Substitutions in a nanobody against a bacterial DUF2442 domain-containing protein

Target, the DUF2442 domain-containing protein (possibly one domain of it): MIANAALWDKHGYLIGVVKVKTSLDYRLHLEFENGENRIFDMSPYLEKKPFSPLKVLSLFAMASVDYGTVVWPGNIDMAPETLYARSVPA

Starting binder, a 117-residue nanobody: QLQLVESGGGLVQAGGSMRLSCAASGFSGIRFMGWHRQAPGKQRELVAKIRRYNAYVDDSVKGRFTISRDNTKNTVYLQMNSLKVEDTAVYYCAALVYERGQLYDYWGQGTQVTVSS

Predicted starting complex, target first:
């Protein structure tokens, strides 16, 4: 049953993350479902709830993909639309 | 085996409350779980959806309906408060799933919610 995107989003567009890797400088290296590879700088978000625990690099490095976005232990996730809009091409 | 197990629904007076639940099993790659509704003679419309933690509730029911997730499993709940006759519809649990580069939707059987004045 191929999804009808209009039933899930009023603009009919859905974007998701399929792979993530972290680096020691608080960057996320992302692959999106459309094939794009992008780099997202997490540094500006580390002073904001709920992301402040990610200042600990070992926790930041535990990033994984779930539900089509990046998630961390401690019920931390980021909207994939933000990851896409605020990232730069790799 | 892929399953969406719905519970809740029924008849309620206007101003009342009701809670629907939906448990998903056998799925991998879930992007959203949510609730859609279809009133007689109308098209199916999104009521609420939830990713891992981020939730969306349609403007027509915002402030009255809440979607939530059990932290430990793929079970979602729709709490419906201050119900109006206009909320009368069949409510469908649904899952949006990413598989092999494609998005698929899966639907529950639907649950009648009837709001009497």
């Amino acid at each position: 049953m191929i999804a009808n995107a209009a039933l899930w989003d009023k603009h009919g567009y859905l974007i998701g993350v399929v792979k993530v890797k972290t680096s020691l400088d608080y960057r996320l290296h992302l692959e999106f479902e459309n094939g794009e590879n992008r780099i997202f700088d997490m540094s500006p978000y580390l002073e904001k709830k709920p992301f402040s625990p990610l200042k600990v690099l070992s926790l930041f490095a535990m990033a994984s993909v779930d539900y089509g976005t990046v998630v961390w232990p401690g019920n931390i996730d980021m909207a994939p639309e933000t990851l896409y809009a605020r990232s730069v091409p790799a | 085996q892929l399953q969406l197990v719905e519970s809740g629904g029924g008849l309620v007076q206007a101003g009342g409350s009701m809670r629907l639940s939906c448990a998903a099993s056998g799925f991998s790659g879930i992007r959203f779980m949510g609730w859609h509704r279809q009133a007689p003679g109308k098209q199916r419309e999104l009521v609420a959806k939830i990713r891992r933690y981020n939730a969306y509730v349609d403007d027509s029911v915002k402030g009255r309906f809440t979607i939530s997730r059990d932290n430990t499993k793929n079970t979602v709940y729709l709490q419906m408060n201050s119900l109006k006759v206009e909320d009368t519809a069949v409510y469908y649990c649904a899952a949006l799933v990413y598989e092999r580069g494609q998005l698929y939707d899966y639907w529950g059987q639907g649950t009648q919610v009837t709001v009497s004045s």

The site took in the target's N-terminal segment, including helical L7 and W8, its loop residues L14 and E33, and the stretch from D66 to E81. The binder's CDR3 loop lay along the N-terminal residues, while CDR1 and CDR2 met at target Y67. Loop and framework side chains together surrounded target W8.

Numbering ran sequentially along each chain and followed no antibody scheme. All complexes were modeled, and all binding outcomes were predicted from them rather than measured. Each step altered the reference, meaning the best binder so far, which at first was the starting design.

Step 1 was R31L+L103Y. Binder R31, in CDR1, had formed a salt bridge with target E33 and touched G68. Binder L103, in CDR3, had paired backbones with target A3 and rested against L14. The variant's affinity was estimated to be lower than the reference's. Its pose was too uncertain to show contacts. Loss of the salt bridge was a plausible cost, but this step alone could not separate the substitutions.

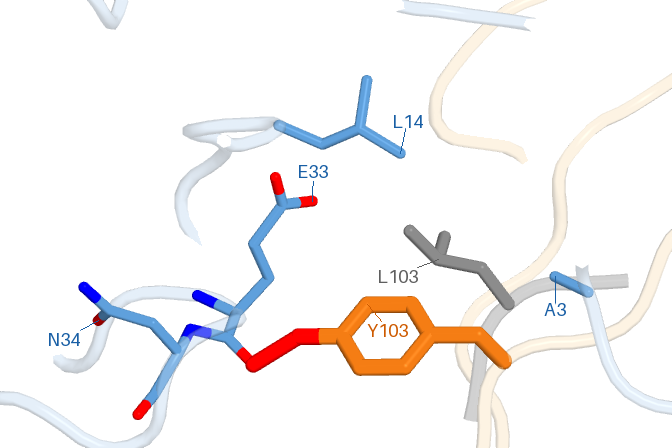
Close-up of L103Y, with the old side chain gray, the new one orange, and target A3, L14, E33 and N34 blue. Each close-up shows one of several predicted models, with close polar atoms joined by dashes; the discussion ignores those that don't recur across predictions.

Step 2, R31P, replaced the binder arginine beside target E33 and G68. What it produced in the prediction was much weaker binding. No reliable pose emerged. Proline has no positive charge and restricts the backbone, so it may have cost both the salt bridge and the shape of CDR1.

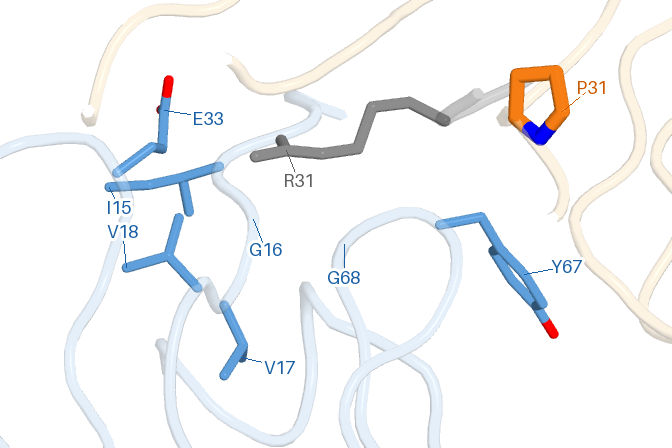
R31P with target residues including E33, Y67 and G68.

Step 3 was R51Q, in CDR2, where the arginine had hydrogen-bonded to the backbone of target Y67 and lain against Y67, T69 and P80. The computed effect on binding, judged against the reference, was a reduction. Glutamine kept the hydrogen bond and the P80 contact, and binder K49 gained a salt bridge to target E81. That apparently did not repay the packing lost with the shorter side chain.

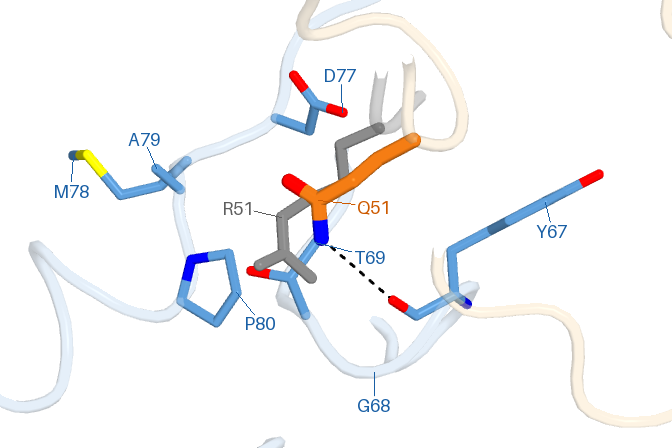
R51Q with target residues including Y67, T69 and P80.

Step 4 was L103Y alone, at the leucine that met target A3 and L14. Relative to the reference, it was predicted to strongly favor complex formation, and the variant became the new reference. Tyrosine kept the old contacts and also reached target E33, packing against it and forming a hydrogen bond, while binder R31 gained contact with target Y67. A long ring with a polar tip probably suited a spot between a hydrophobic residue and a carboxylate. This pointed to R31L as the liability in step 1.

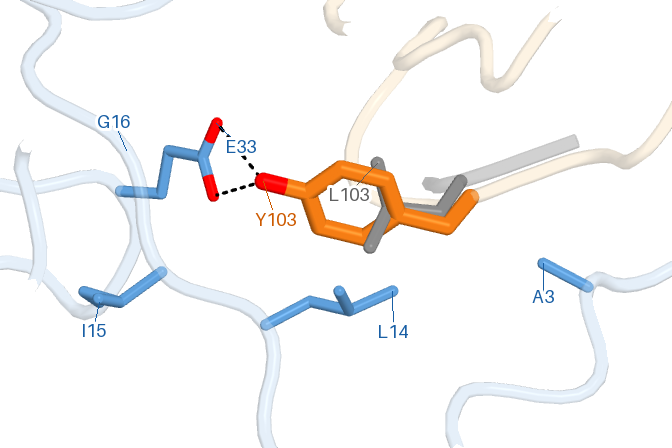
L103Y with target A3, L14, I15, G16 and E33.

Step 5 was R31N+Y53S. Binder R31 had contacted target E33, Y67 and G68. Binder Y53, in CDR2, had covered target N75, I76 and D77, its backbone bonding to D77. The predicted annotation against the reference was strongly affinity-reducing. Asparagine only grazed the arginine's partners, and serine made just a hydrogen bond to D77. New salt bridges, from binder R52 and D58 to target D77 and K10 respectively, seemed not to offset the combined losses.

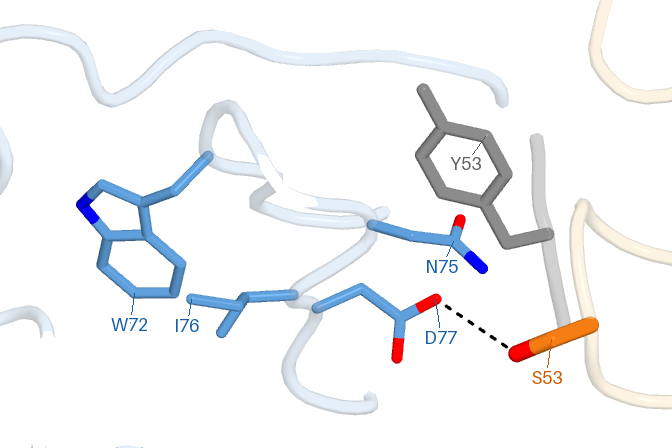
Y53S with target W72, N75, I76 and D77.

Step 6, R31D, reversed the charge of the binder residue paired with target E33. Affinity was estimated to be far below that of the reference. The variant could not be placed with confidence, but repulsion between aspartate and glutamate was a reasonable explanation, on top of losing the arginine.

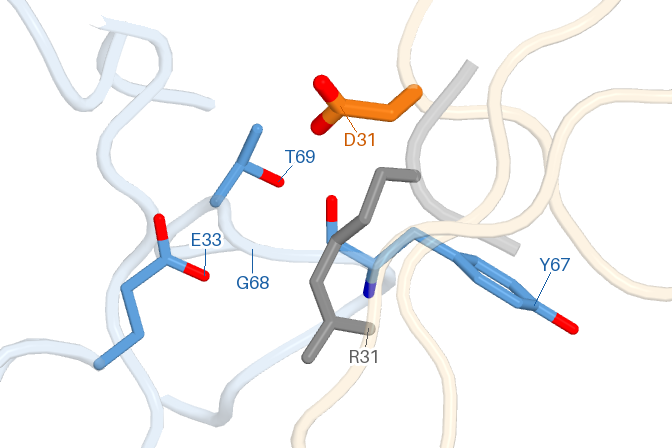
R31D with target E33, Y67, G68 and T69.

Step 7 was D105R, in CDR3. The aspartate had paired backbones with target M1, touched A3, and hydrogen-bonded to W8 and the backbone of N4. The substitution produced much weaker predicted binding than the reference showed. The pose was unresolved. Arginine is long and donates hydrogen bonds, so it probably could not stand in for a short acceptor.

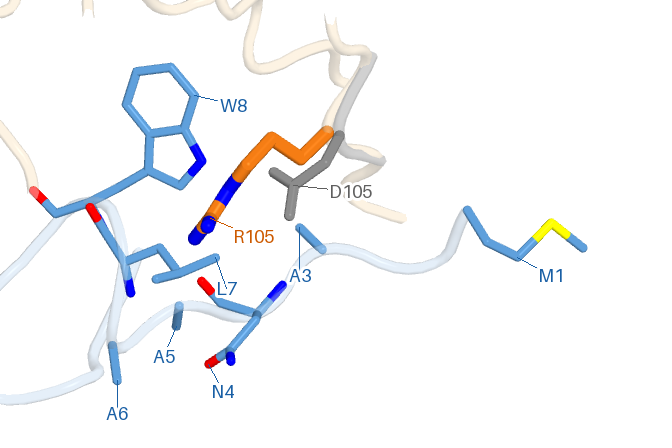
D105R laid onto the earlier design's pose, with target residues including M1, A3, N4 and W8.

Step 8, D105W, exchanged the same aspartate, next to target M1, A3, N4 and W8, for an aromatic residue. Judged against the reference, the modeled effect on binding was a large reduction. No dependable contacts could be read. Since tryptophan is neutral, added bulk or loss of the carboxylate fitted both replacements better than positive charge did.

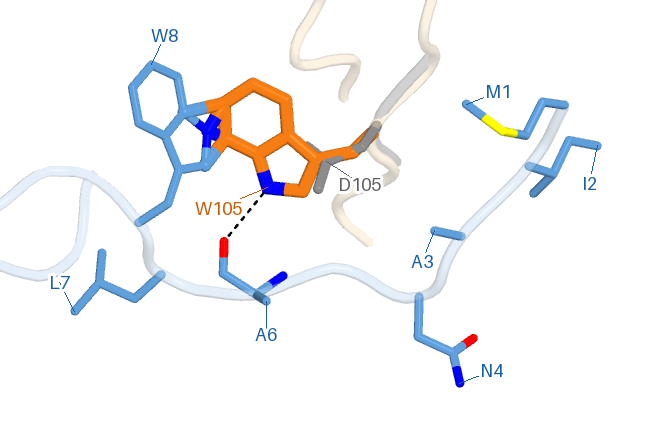
D105W with target residues including M1, A3, N4 and W8.

Step 9 was Y53T, at the binder ring lying over target N75, I76 and D77. Relative to the reference, it seemed in the model to disfavor complex formation. Threonine made no lasting contact, and binder N54 lost its backbone bond to target D77, although binder R52 gained a salt bridge there. As with serine in step 5, a small side chain appeared unable to cover this target loop.

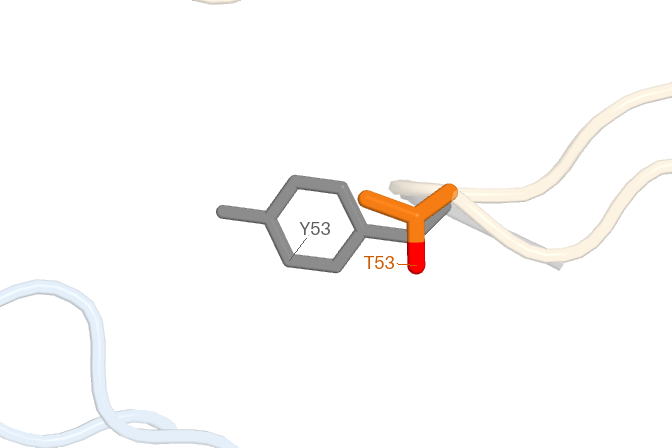
Y53T, with the old binder laid onto the new pose and no target residue near enough to draw.

Step 10 was A94L+D105I. Binder A94, at the base of CDR3, had touched target W8, and binder D105 had bonded to target M1, N4 and W8. The computed annotation was strongly affinity-reducing compared with the reference. The complex had no trustworthy geometry. Crowding of W8, lost polar bonds, or both could have been responsible.

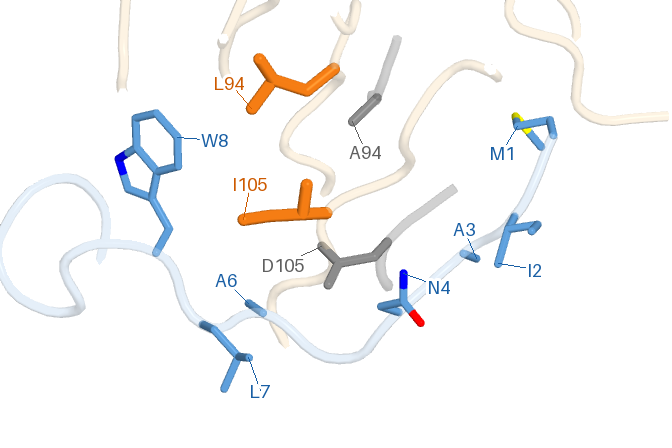
A94L+D105I with target residues including M1, N4, L7 and W8.

Step 11 was I30E+Y104F. Binder I30, in CDR1, had leaned on target Y67, and binder Y104, in CDR3, on target M1 and I2. The variant's affinity was estimated to be much lower than the reference's. Its placement was uncertain. Putting a charge against the Y67 ring was a possible cost, though the lost hydroxyl at binder position 104 could not be excluded.

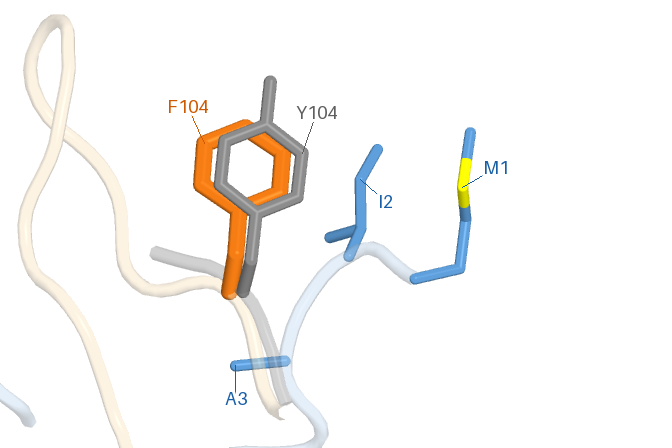
Y104F laid onto the earlier design's pose, with target M1, I2 and A3.

Step 12 was G34S+D105I. Binder G34, in CDR1, had only brushed target W8, while binder D105 had held the target's N-terminal segment. What the pair produced was far weaker predicted binding than the reference's. No clear pose was found. Sharing D105I with step 10 made that substitution a suspect, but it was not isolated, and serine might also have crowded W8.

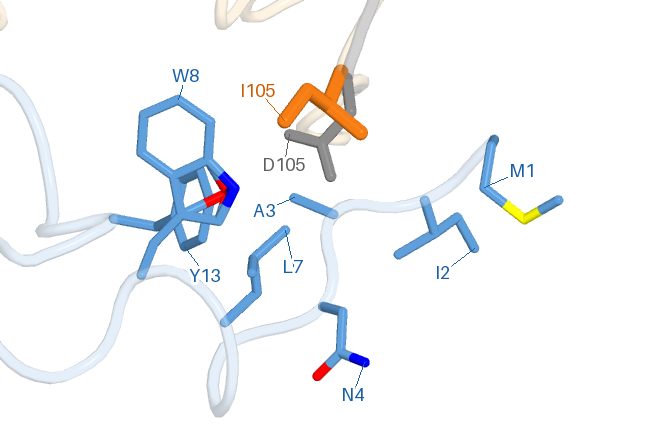
D105I with target residues including M1, A3, N4 and W8.

Step 13, Y98F+Y103F, removed the hydroxyls from two CDR3 tyrosines. Both had touched target E33, and binder Y103 had hydrogen-bonded to it. The expected effect on binding, judged against the reference, was a large reduction. Binder F98 still met E33, whereas F103 kept only target A3 and L14. Binder D105 also lost its hydrogen bond to target W8. The result fitted a role for the Y103 hydroxyl, although Y98F may have contributed.

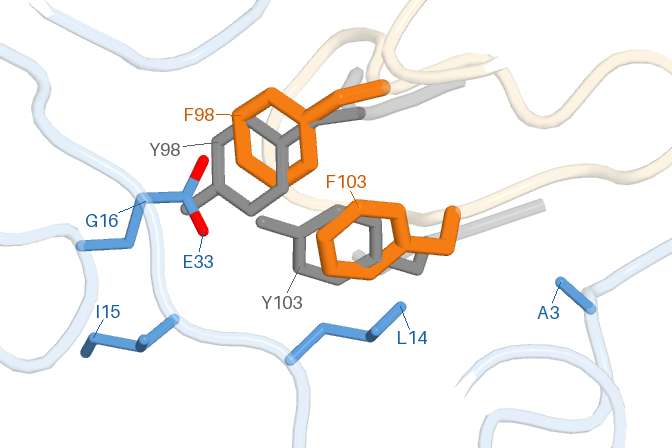
Y98F+Y103F with target A3, L14, I15, G16 and E33.

Step 14, Y104W, enlarged the binder ring resting on target M1 and I2. It was predicted to leave complex formation about unaffected, and the reference was kept. Tryptophan touched the same residues, which suggested that either ring supplied the surface needed there.

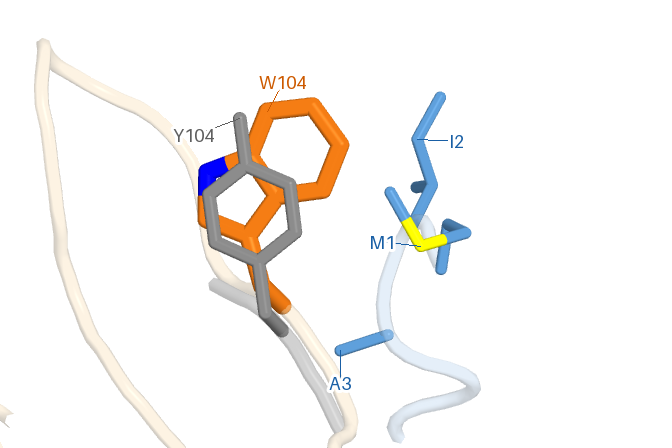
Y104W with target M1, I2 and A3.

Step 15 was A94Y, at the binder methyl group facing target W8. The predicted annotation against the reference was strongly affinity-reducing. The model offered no convincing arrangement of the two chains. Most likely the space around W8 was too tight for another ring.

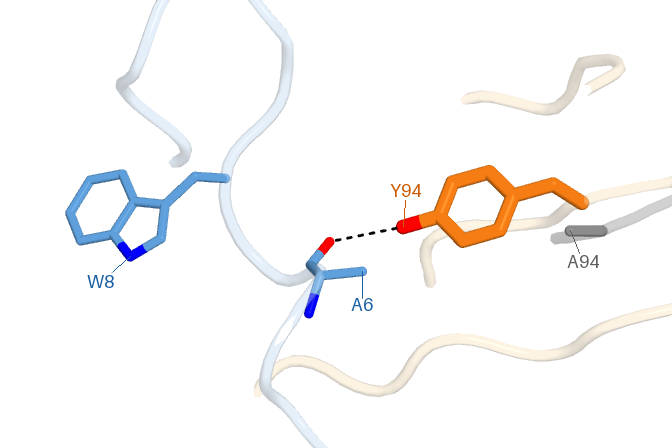
A94Y with target A6 and W8.

Step 16 was R31A+F32L, both in CDR1. The arginine had met target E33, Y67 and G68, and the phenylalanine target W8. Affinity was estimated to be far lower than for the reference. Leucine still reached W8, but alanine lost the salt bridge and scarcely met Y67. Binder I30, R51 and R52 also lost interactions with target Y67, hinting at a wider shift that new hydrogen bonds elsewhere did not make up for. Neither substitution was isolated.

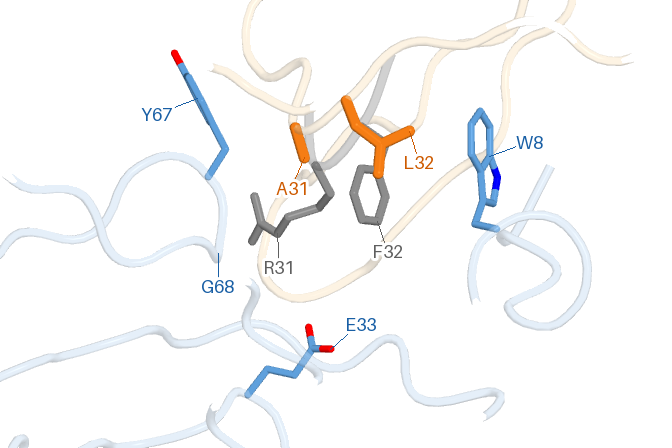
R31A+F32L with target W8, E33, Y67 and G68.

Step 17 was R51Q+N54K, both in CDR2. In this reference the arginine had contacted target Y67, T69 and P80 and formed a salt bridge with E81, while the asparagine's backbone had bonded to target D77. The pair produced much weaker computed binding. Its contacts could not be assigned. The drop exceeded that for R51Q alone, so lysine may have added a cost, though the reference had changed since step 3.

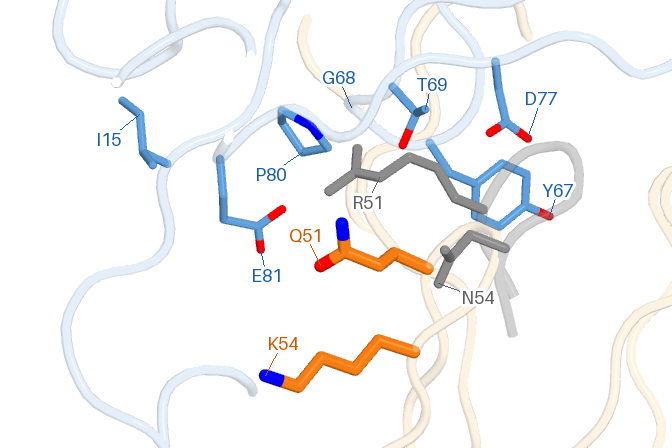
R51Q+N54K with target residues including Y67, D77, P80 and E81.

Step 18 was I30Y+M33I, both in CDR1. Binder I30 had rested on target Y67, and binder M33 had made no consistent contact. The predicted effect on binding was an improvement over the reference, and both substitutions were carried forward. Binder Y30 lay against target Y67, which binder I33 just grazed. Elsewhere binder D105 gained packing with target W8 but lost its bond to N4, and binder R31 and L46 lost contact with target Y67 and W8 respectively. Better ring-to-ring packing or a subtly reshaped CDR1 could have helped, but neither substitution could be credited alone.

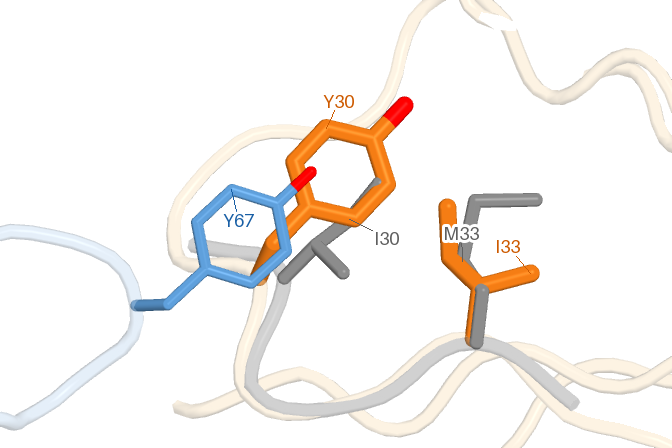
I30Y+M33I with target Y67.

Step 19 was V97T, at a CDR3 residue that had made no sustained contact with the target. Relative to the new reference, it was predicted to strongly disfavor complex formation. Threonine made no such contact either. Binder D105 lost its hydrogen bond to target W8, while binder D58 and Y103 gained polar contacts with target K10 and L14 respectively. These changes did not clearly explain so large a drop, and the valine may have supported the loop's shape.

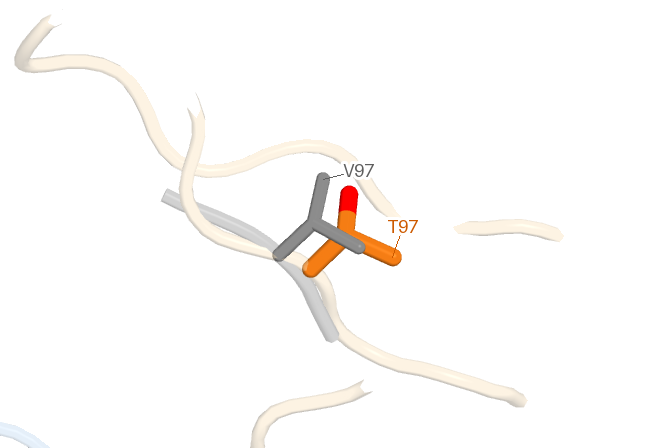
V97T, with no target residue near enough to draw.

The best design overall carried I30Y+M33I+L103Y. It was predicted to bind far better than the starting design, and its interface was modeled with moderate confidence.

Final binder: QLQLVESGGGLVQAGGSMRLSCAASGFSGYRFIGWHRQAPGKQRELVAKIRRYNAYVDDSVKGRFTISRDNTKNTVYLQMNSLKVEDTAVYYCAALVYERGQYYDYWGQGTQVTVSS

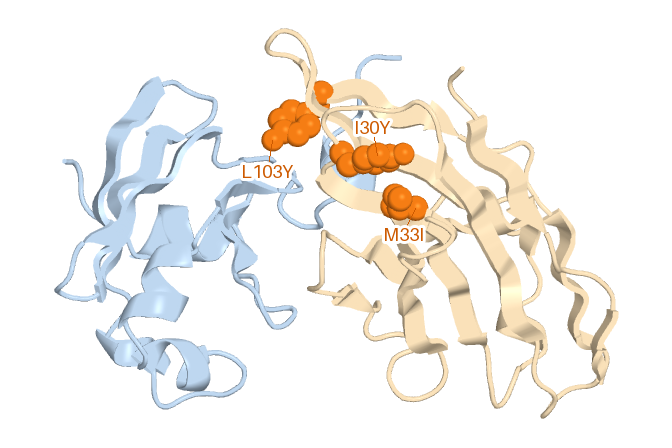
The whole final complex, with the target pale blue, the binder pale orange, and the side chains changed by I30Y+M33I+L103Y as orange spheres.

Taken together, the predictions favored a binder that engaged target E33 with both arginine at position 31 and tyrosine at 103, the latter also covering target L14. Around target Y67 they favored binder Y30 and I33 as a pair, along with the long arginine at 51. Over target N75 to D77, they preferred tyrosine at binder position 53 to a small polar residue. At target W8 and the N-terminal segment, they favored a small residue at binder position 94, aspartate at 105, and either tyrosine or tryptophan at 104. Binder F32, H36, K49 and L96 also lined target W8, though none was varied alone.

The predictions argued against replacing binder R31 or D105, adding bulk at 94, shortening 51 or 53, and making 97 polar despite its lack of direct contact. On the weaker evidence of paired substitutions, they also disfavored an acidic residue at 30 and removal of the tyrosine hydroxyls near target E33.